# Reading the interface of a minibinder against a DUF1493 protein

A tyrosine in a loop near the start of the target chain offers a binder both a ring to lean on and a backbone to pair with. It borders a largely helical site that mixes hydrophobic and acidic residues. The target is a DUF1493 family protein from Enterobacteriaceae, possibly a single domain of it, and the binder is a 68-residue minibinder. All structures here are computer models, and all effects on binding are predicted from them rather than measured.

Target sequence: MAFLTYDTRLFHDLHLFGDTAEDVLEILQREFNVDMSPFQFNKYFPAEFSKDVKYIDKLNTLLFFKLDILASKYFTSIKKKVDEIYGNYHPLTLGMIEMSIMEKKWVSPIK

Starting binder sequence: EIARRAGRRFDGPEGLRAILRFFKSLYEAAAKRFAKNGKNPPNLMRILRQLEPLIRPLEARLREAESQ

Predicted complex (target, then binder):
């Protein structure tokens, strides 16, 4: 991604999940003193070791070894499933990060 | 407030400073994990490759914003 905007999404655009997504929470709490008590991790990111993460890891492995070049039904099936998975999670944007830092409290669009 | 900024690039010095510090900290955490244990190198390498090119352009934009 060449440019960051206020609507750049951590999971959907930057593909952050797992340990790195947990680091987001820790950094906001420890380095920016943001009250993360209202934060709901699984609304924004798949749970570690979940079925969703396994599919995403599978796709990333295929892409890393450039196996998508084989243009298989298997690759297409995995990509379709991963696209559906991304649709199940609420966007967490850089604008939300900035606002939460300024407010010193997680600003949740989810009630 | 967030909706009013949709699609816009970061251009204020306070916001740029916060986001730059955030990404530097995130990159350092990922790099530390990669150096310590490479058991999941494709995922860690992907994350580092995603984050690394963001830092220098943000630094440049912050310098421009601070010069105003």
């Amino acid at each position: 991604m060449a440019f960051l905007t206020y609507d750049t999404r951590l999971f959907h655009d930057l593909h952050l999940f797992g340990d790195t997504a947990e680091d987001v929470l820790e950094i906001l709490q420890r380095e920016f003193n943001v009250d993360m008590s209202p934060f709901q991790f699984n609304k924004y990111f798949p749970a570690e070791f979940s079925k969703d993460v396994k599919y995403i890891d599978k796709l990333n492995t295929l892409l890393f070894f450039k196996l998508d070049i084989l243009a298989s039904k298997y690759f297409t099936s995995i990509k379709k499933k991963v696209d559906e998975i991304y649709g199940n999670y609420h966007p967490l944007t850089l604008g939300m990060i900035e606002m939460s830092i300024m407010e010193k409290k997680w600003v949740s669009p989810i009630k | 407030e967030i909706a009013r900024r949709a699609g816009r690039r970061f251009d204020g010095p306070e916001g740029l400073r916060a986001i730059l510090r955030f990404f530097k900290s995130l990159y350092e955490a990922a790099a530390k994990r990669f150096a310590k244990n490479g058991k999941n190198p494709p995922n860690l390498m992907r994350i580092l490759r995603q984050l690394e090119p963001l830092i220098r352009p943000l630094e440049a934009r912050l310098r421009e914003a601070e010069s105003q």

Each trial makes replacements in the best design so far and is judged against it.

## Trial 1: Gly7, Gly15 and Arg61

Binder Gly7, in a loop, makes a backbone hydrogen bond to target Asp7. Gly15 in helix 1 grazes target Glu98 and Met102, and Arg61 in helix 2 grazes target Leu4. What follows from Gly7 to Tyr, Gly15 to Tyr and Arg61 to Val?

Prediction: The variant ranks far worse, and the starting design stays. Binder Tyr7 meets target Tyr6 but loses the hydrogen bond, Tyr15 lies against target Glu98 and Met102, and Val61 has no steady partner. Contacts near the binder's N-terminus also disappear. The new rings may displace that segment, though no replacement is isolated.

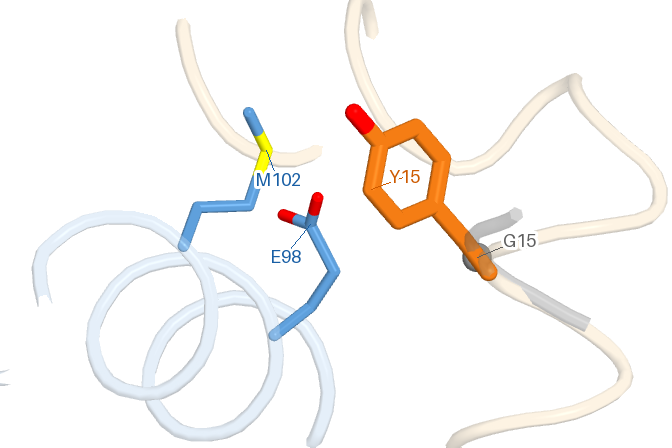
Gly15 to Tyr beside target Glu98 and Met102, with the old side chain gray, the new one orange and target residues blue. These views use one predicted model apiece and draw its polar contacts as dashes; the description keeps to bonds found in a majority of the models.

## Trial 2: Asn43

Binder Asn43, in helix 2, rests on target Phe17. How does Asn43 to Thr fare?

Prediction: It ranks better and is carried forward. Thr43 keeps the Phe17 contact and hydrogen-bonds to target Asp57 and Asn60. Binder Arg46 gains a hydrogen bond to Asn60 too. Threonine's pairing of a methyl with a hydroxyl probably suits a spot where an aromatic ring adjoins polar groups.

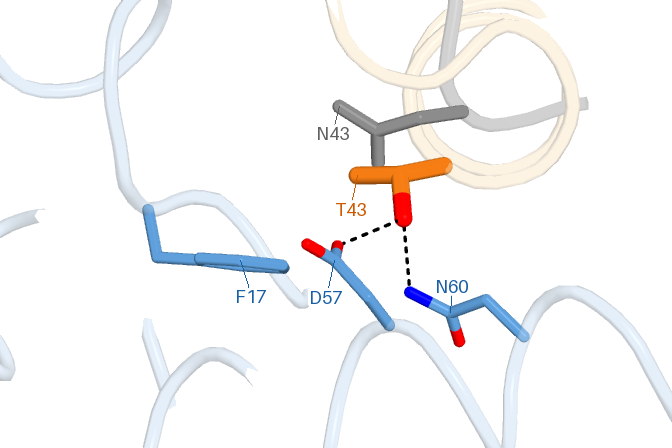
Asn43 to Thr with target Phe17, Asp57 and Asn60.

## Trial 3: Arg9

Binder Arg9, a loop residue, lies against target Phe3. Does Arg9 to Lys matter?

Prediction: The ranking hardly moves, so Arg9 stays. Lysine touches the same ring, suggesting that the contact does not need arginine's guanidinium group.

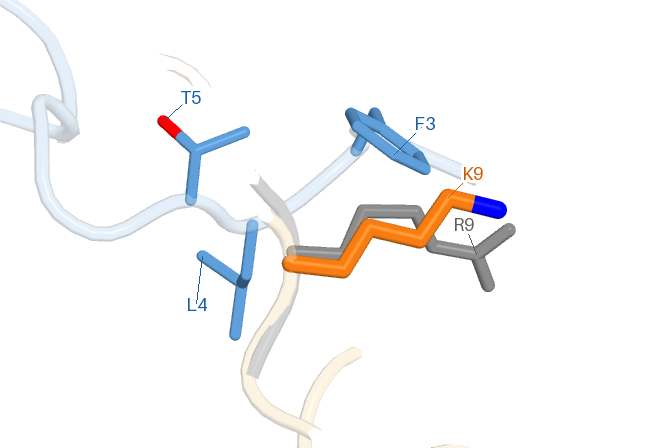
Arg9 to Lys near target Phe3, Leu4 and Thr5.

## Trial 4: Arg21, Arg33 and Gln50

In helix 1, binder Arg21 forms a salt bridge and a backbone hydrogen bond with target Glu31 and touches Phe32, while Arg33 bridges to target Asp19 and Asp23. Binder Gln50, in helix 2, bonds to the target's Asp13 backbone and touches His15. What about Arg21 to Thr, Arg33 to Leu and Gln50 to Lys?

Prediction: The combination is predicted to be severely damaging and is dropped. The complex cannot be modelled reliably, so new contacts are unknown. Removing positive charges that face acidic residues is a plausible cause, but Lys50 may contribute.

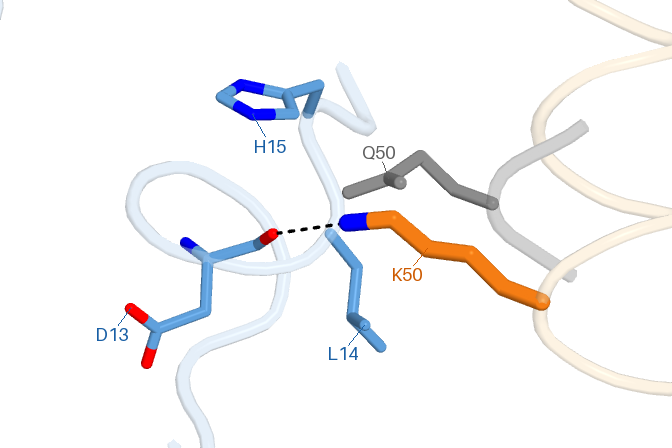
Gln50 to Lys with target Asp13, Leu14 and His15.

## Trial 5: Gly15, Arg21 and Ala29

Along helix 1, binder Gly15 skims target Glu98, Arg21 engages target Glu31 and Phe32, and Ala29 touches target Asp23. What comes of Gly15 to Ser, Arg21 to Lys and Ala29 to Arg?

Prediction: This variant outperforms the best design so far in silico, and all three replacements are kept. Ser15 hydrogen-bonds to target Glu98. Lys21 retains the backbone bond and the Phe32 contact but gives up the salt bridge. Arg29 lies along target Asp23 and Ile27 and forms salt bridges with Glu26 and Glu31. Fuller pairing with the target's acids may explain the gain, though the credit belongs to the set.

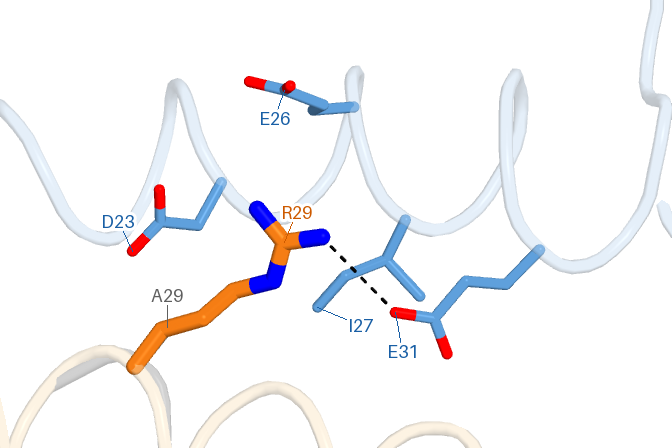
Ala29 to Arg among target Asp23, Glu26, Ile27 and Glu31.

## Trial 6: Arg5

Binder Arg5, in the N-terminal loop, has no steady target partner at this stage. What does Arg5 to Ala do?

Prediction: It is predicted to be tolerated, without benefit, and is not adopted. Ala5 touches target Tyr6, while binder Leu51 and Leu54 lose contact with target Leu16 and Leu14, respectively. The long, charged side chain appears dispensable.

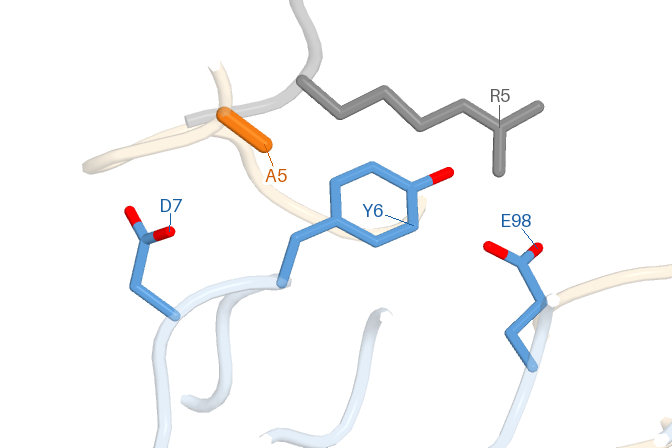
Arg5 to Ala near target Tyr6, Asp7 and Glu98.

## Trial 7: Ala3

Binder Ala3, in the same loop, also lacks a lasting target contact. How does Ala3 to Phe compare?

Prediction: The two rank about level, and Ala3 remains. The ring finds no steady partner either, which probably explains why its extra hydrophobic surface adds nothing.

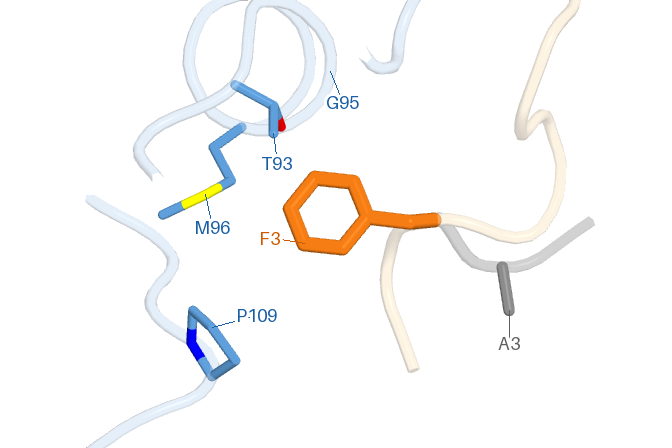
Ala3 to Phe with target Thr93, Gly95, Met96 and Pro109.

## Trial 8: Arg5, Ser25 and Leu58

Binder Arg5 is unpartnered, Ser25 in helix 1 touches target Ile27 and hydrogen-bonds to Glu31, and Leu58 in helix 2 rests on target Leu4. What results from Arg5 to Pro, Ser25 to Glu and Leu58 to Gly?

Prediction: The variant underperforms in silico and is set aside. Pro5 only brushes target Tyr6. Glu25 trades the hydrogen bond for a negative charge close to target Glu31, and Gly58 loses Leu4. Charge repulsion and lost hydrophobic contact could both contribute.

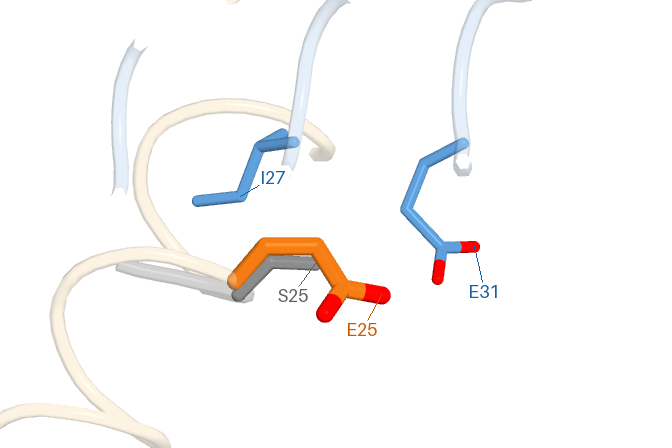
Ser25 to Glu beside target Ile27 and Glu31.

## Trial 9: Arg46

Binder Arg46, in helix 2, hydrogen-bonds to target His15 and Asn60. What is the effect of Arg46 to Met?

Prediction: The ranking is essentially unchanged, and Arg46 is retained. Met46 lies against target Asn60 and Leu63, so nonpolar contact may offset the lost hydrogen bonds.

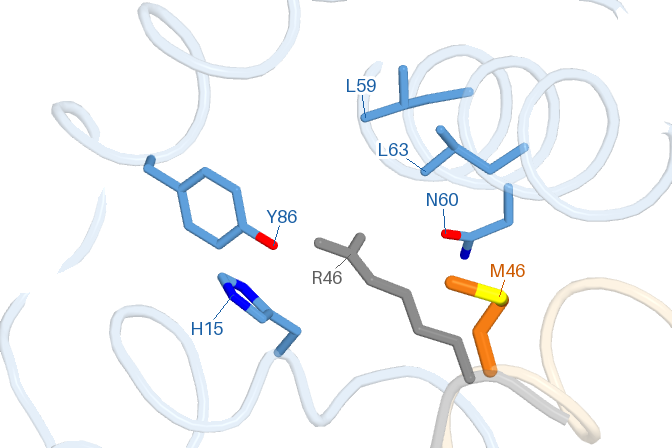
Arg46 to Met with target His15, Leu59, Asn60, Leu63 and Tyr86.

## Trial 10: Phe22, Met45 and Leu51

Binder Phe22, in helix 1, sits among target Val24, Leu28, Phe32 and Ile97. In helix 2, Met45 touches target Phe64 and Leu51 touches target Leu16. How do Phe22 to Leu, Met45 to Gln and Leu51 to Ile fare together?

Prediction: They rank worse and are discarded. Leu22 keeps target Phe32 and Ile97 and picks up Ile27, but no longer reaches Val24 or Leu28. Gln45 scarcely meets Phe64, while Ile51 still touches Leu16. Poorer hydrophobic fit at binder position 22, 45 or both is a likely reason.

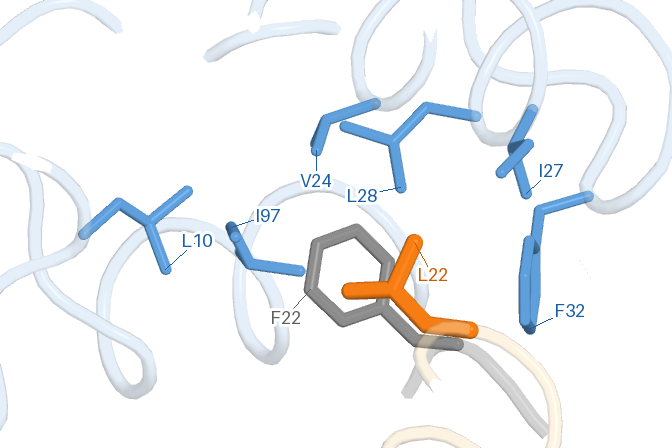
Phe22 to Leu with target Leu10, Val24, Ile27, Leu28, Phe32 and Ile97.

## Trial 11: Phe23, Pro42 and Leu58

Binder Phe23, in helix 1, contacts target Leu4, Leu14 and Leu94. In helix 2, Pro42 touches target Thr61 and Phe64, and Leu58 touches target Leu4. What happens with Phe23 to Met, Pro42 to Val and Leu58 to Pro?

Prediction: The set is predicted to be damaging and is not kept. Met23 reaches only target Leu4, Val42 keeps only Phe64, and Pro58 makes just a glancing contact with Leu4. Packing thins at every changed position, and proline may also distort helix 2, so the cause cannot be narrowed down.

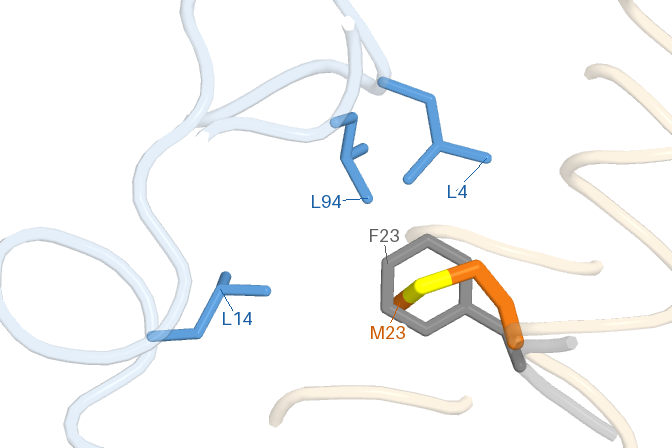
Phe23 to Met with target Leu4, Leu14 and Leu94.

## Trial 12: Phe22, Arg33 and Met45

Binder Phe22 occupies its hydrophobic pocket, Arg33 pairs with target Asp19 and Asp23, and Met45 leans on target Phe64. What follows from Phe22 to His, Arg33 to Ile and Met45 to Ile?

Prediction: The design ranks far worse and is dropped. No trustworthy binding arrangement emerges. A polar ring in a greasy pocket could be responsible, as could the missing salt bridges. Trial 4 also made binder position 33 hydrophobic, but neither trial isolates that change.

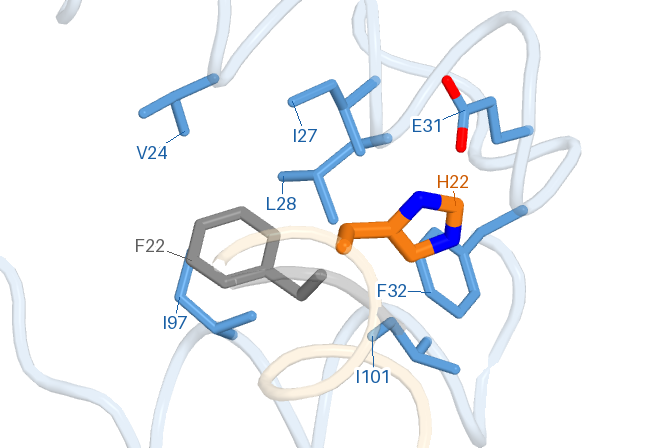
Phe22 to His, with the variant laid onto the earlier design's pose, among target Val24, Ile27, Leu28, Glu31, Phe32, Ile97 and Ile101.

## Trial 13: Leu58

Binder Leu58, in helix 2, lies against target Leu4. What does Leu58 to Gln do on its own?

Prediction: It underperforms by a wide margin in silico, so Leu58 stays. Gln58 still touches Leu4, but binder Arg46 and Gln50 lose their contacts with target His15. A polar amide may seat helix 2 less well than leucine does. The glycine and proline variants fit a need for a substantial nonpolar side chain here, although the contacts do not explain why this loss is so large.

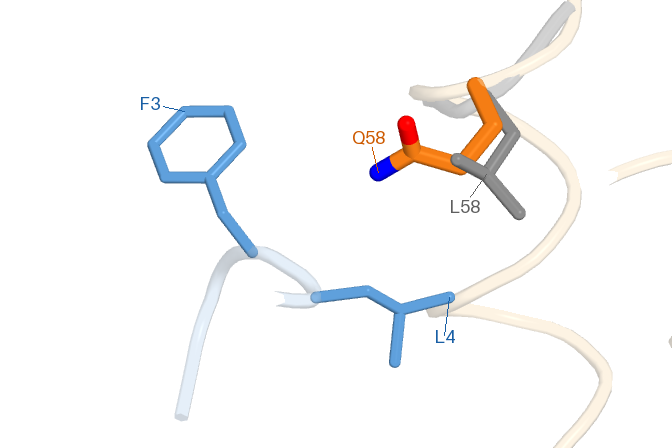
Leu58 to Gln beside target Phe3 and Leu4.

## Trial 14: Phe22

Binder Phe22 nestles against target Val24, Leu28, Phe32 and Ile97. How does Phe22 to Tyr, which adds a hydroxyl, compare?

Prediction: It ranks far worse, and phenylalanine is retained. Tyr22 keeps target Leu28, Phe32 and Ile97 but exchanges Val24 for Ile27, and binder Leu26 loses Val24 too. The pocket probably has neither room nor a polar partner for the hydroxyl. Together with the leucine and histidine variants, this suggests a close match to phenylalanine's shape and nonpolar character.

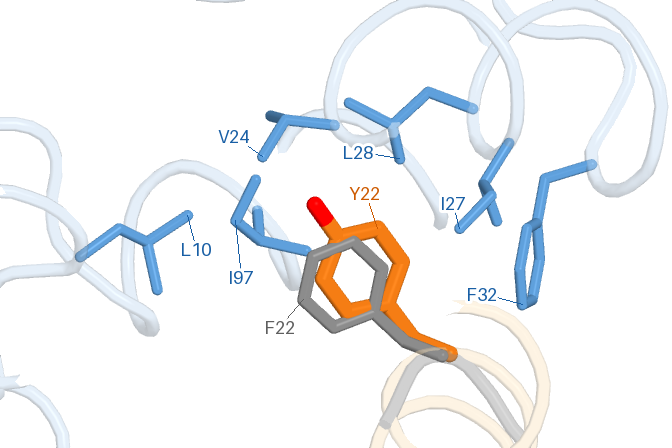
Phe22 to Tyr with target Leu10, Val24, Ile27, Leu28, Phe32 and Ile97.

## Trial 15: Leu26

Binder Leu26, in helix 1, touches target Thr20, Asp23, Val24 and Ile27. What is the outcome of Leu26 to Tyr?

Prediction: The replacement is predicted to be damaging and is left out. Tyr26 keeps those partners, reaches target Leu16 and hydrogen-bonds to the Thr20 backbone. However, binder Arg33 loses its salt bridge to target Asp19, Pro42 loses target Thr61, and Thr43 loses target Phe17. The larger ring may gain local contact by pushing neighboring parts of the interface apart.

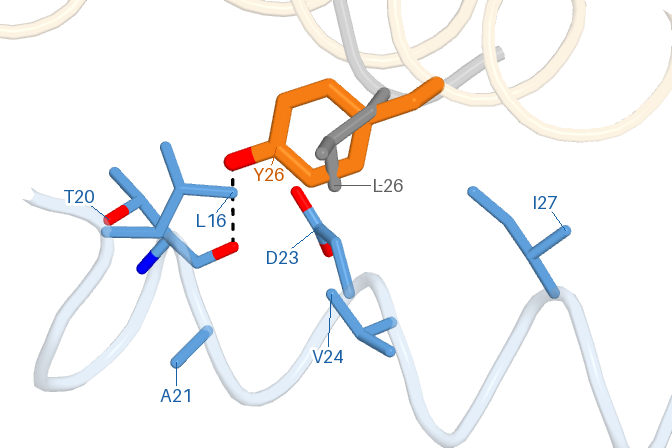
Leu26 to Tyr with target Leu16, Thr20, Ala21, Asp23, Val24 and Ile27.

## Trial 16: Arg9

Binder Arg9 rests on target Phe3. What does reversing its charge with Arg9 to Glu do?

Prediction: The change is predicted to be neutral and is not adopted. Glu9 touches Phe3 just as arginine and lysine do, so the contact probably relies on the side chain's carbon stem rather than its charge.

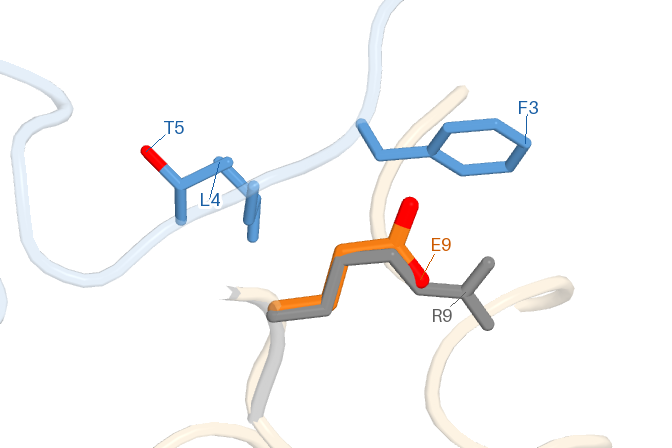
Arg9 to Glu near target Phe3, Leu4 and Thr5.

## The resulting design

The best design overall comes from trial 5 and carries Gly15 to Ser, Arg21 to Lys, Ala29 to Arg and Asn43 to Thr. It ranks better than the start, and its interface is modelled with confidence.

Final binder sequence: EIARRAGRRFDGPESLRAILKFFKSLYERAAKRFAKNGKNPPTLMRILRQLEPLIRPLEARLREAESQ

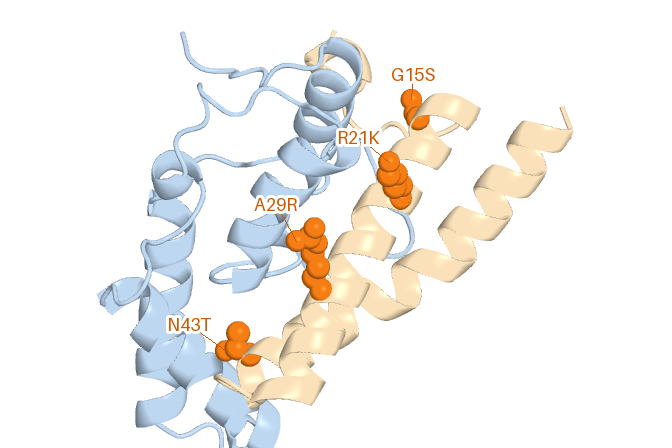
The final complex, with the target pale blue, the binder pale orange and the side chains that differ from the start as orange spheres.

## What this target wants from a binder

The predictions favor a closely fitted hydrophobic center. That means binder Phe22 in the pocket of target Val24, Leu28, Phe32 and Ile97, Leu26 beside it, and Leu58 on target Leu4. Binder Phe23, against target Leu4, Leu14 and Leu94, probably belongs in this group, though it was never changed alone.

Around that center, they favor side chains that complement the target's polar groups. Binder Thr43, bonding to target Asp57 and Asn60, is the only gain traced to a single replacement. Evidence from combined changes supports binder Arg29 facing target Glu26 and Glu31, Arg33 facing target Asp19 and Asp23, and a small hydroxyl at binder position 15 facing target Glu98. Binder positions 3, 5, 9 and 46 tolerate the single replacements tried.

The predictions argue against polar groups at binder positions 22 and 58 and a bulky ring at 26. Less directly, they also warn against placing an acid beside target Glu31 or removing the positive charge at binder position 33.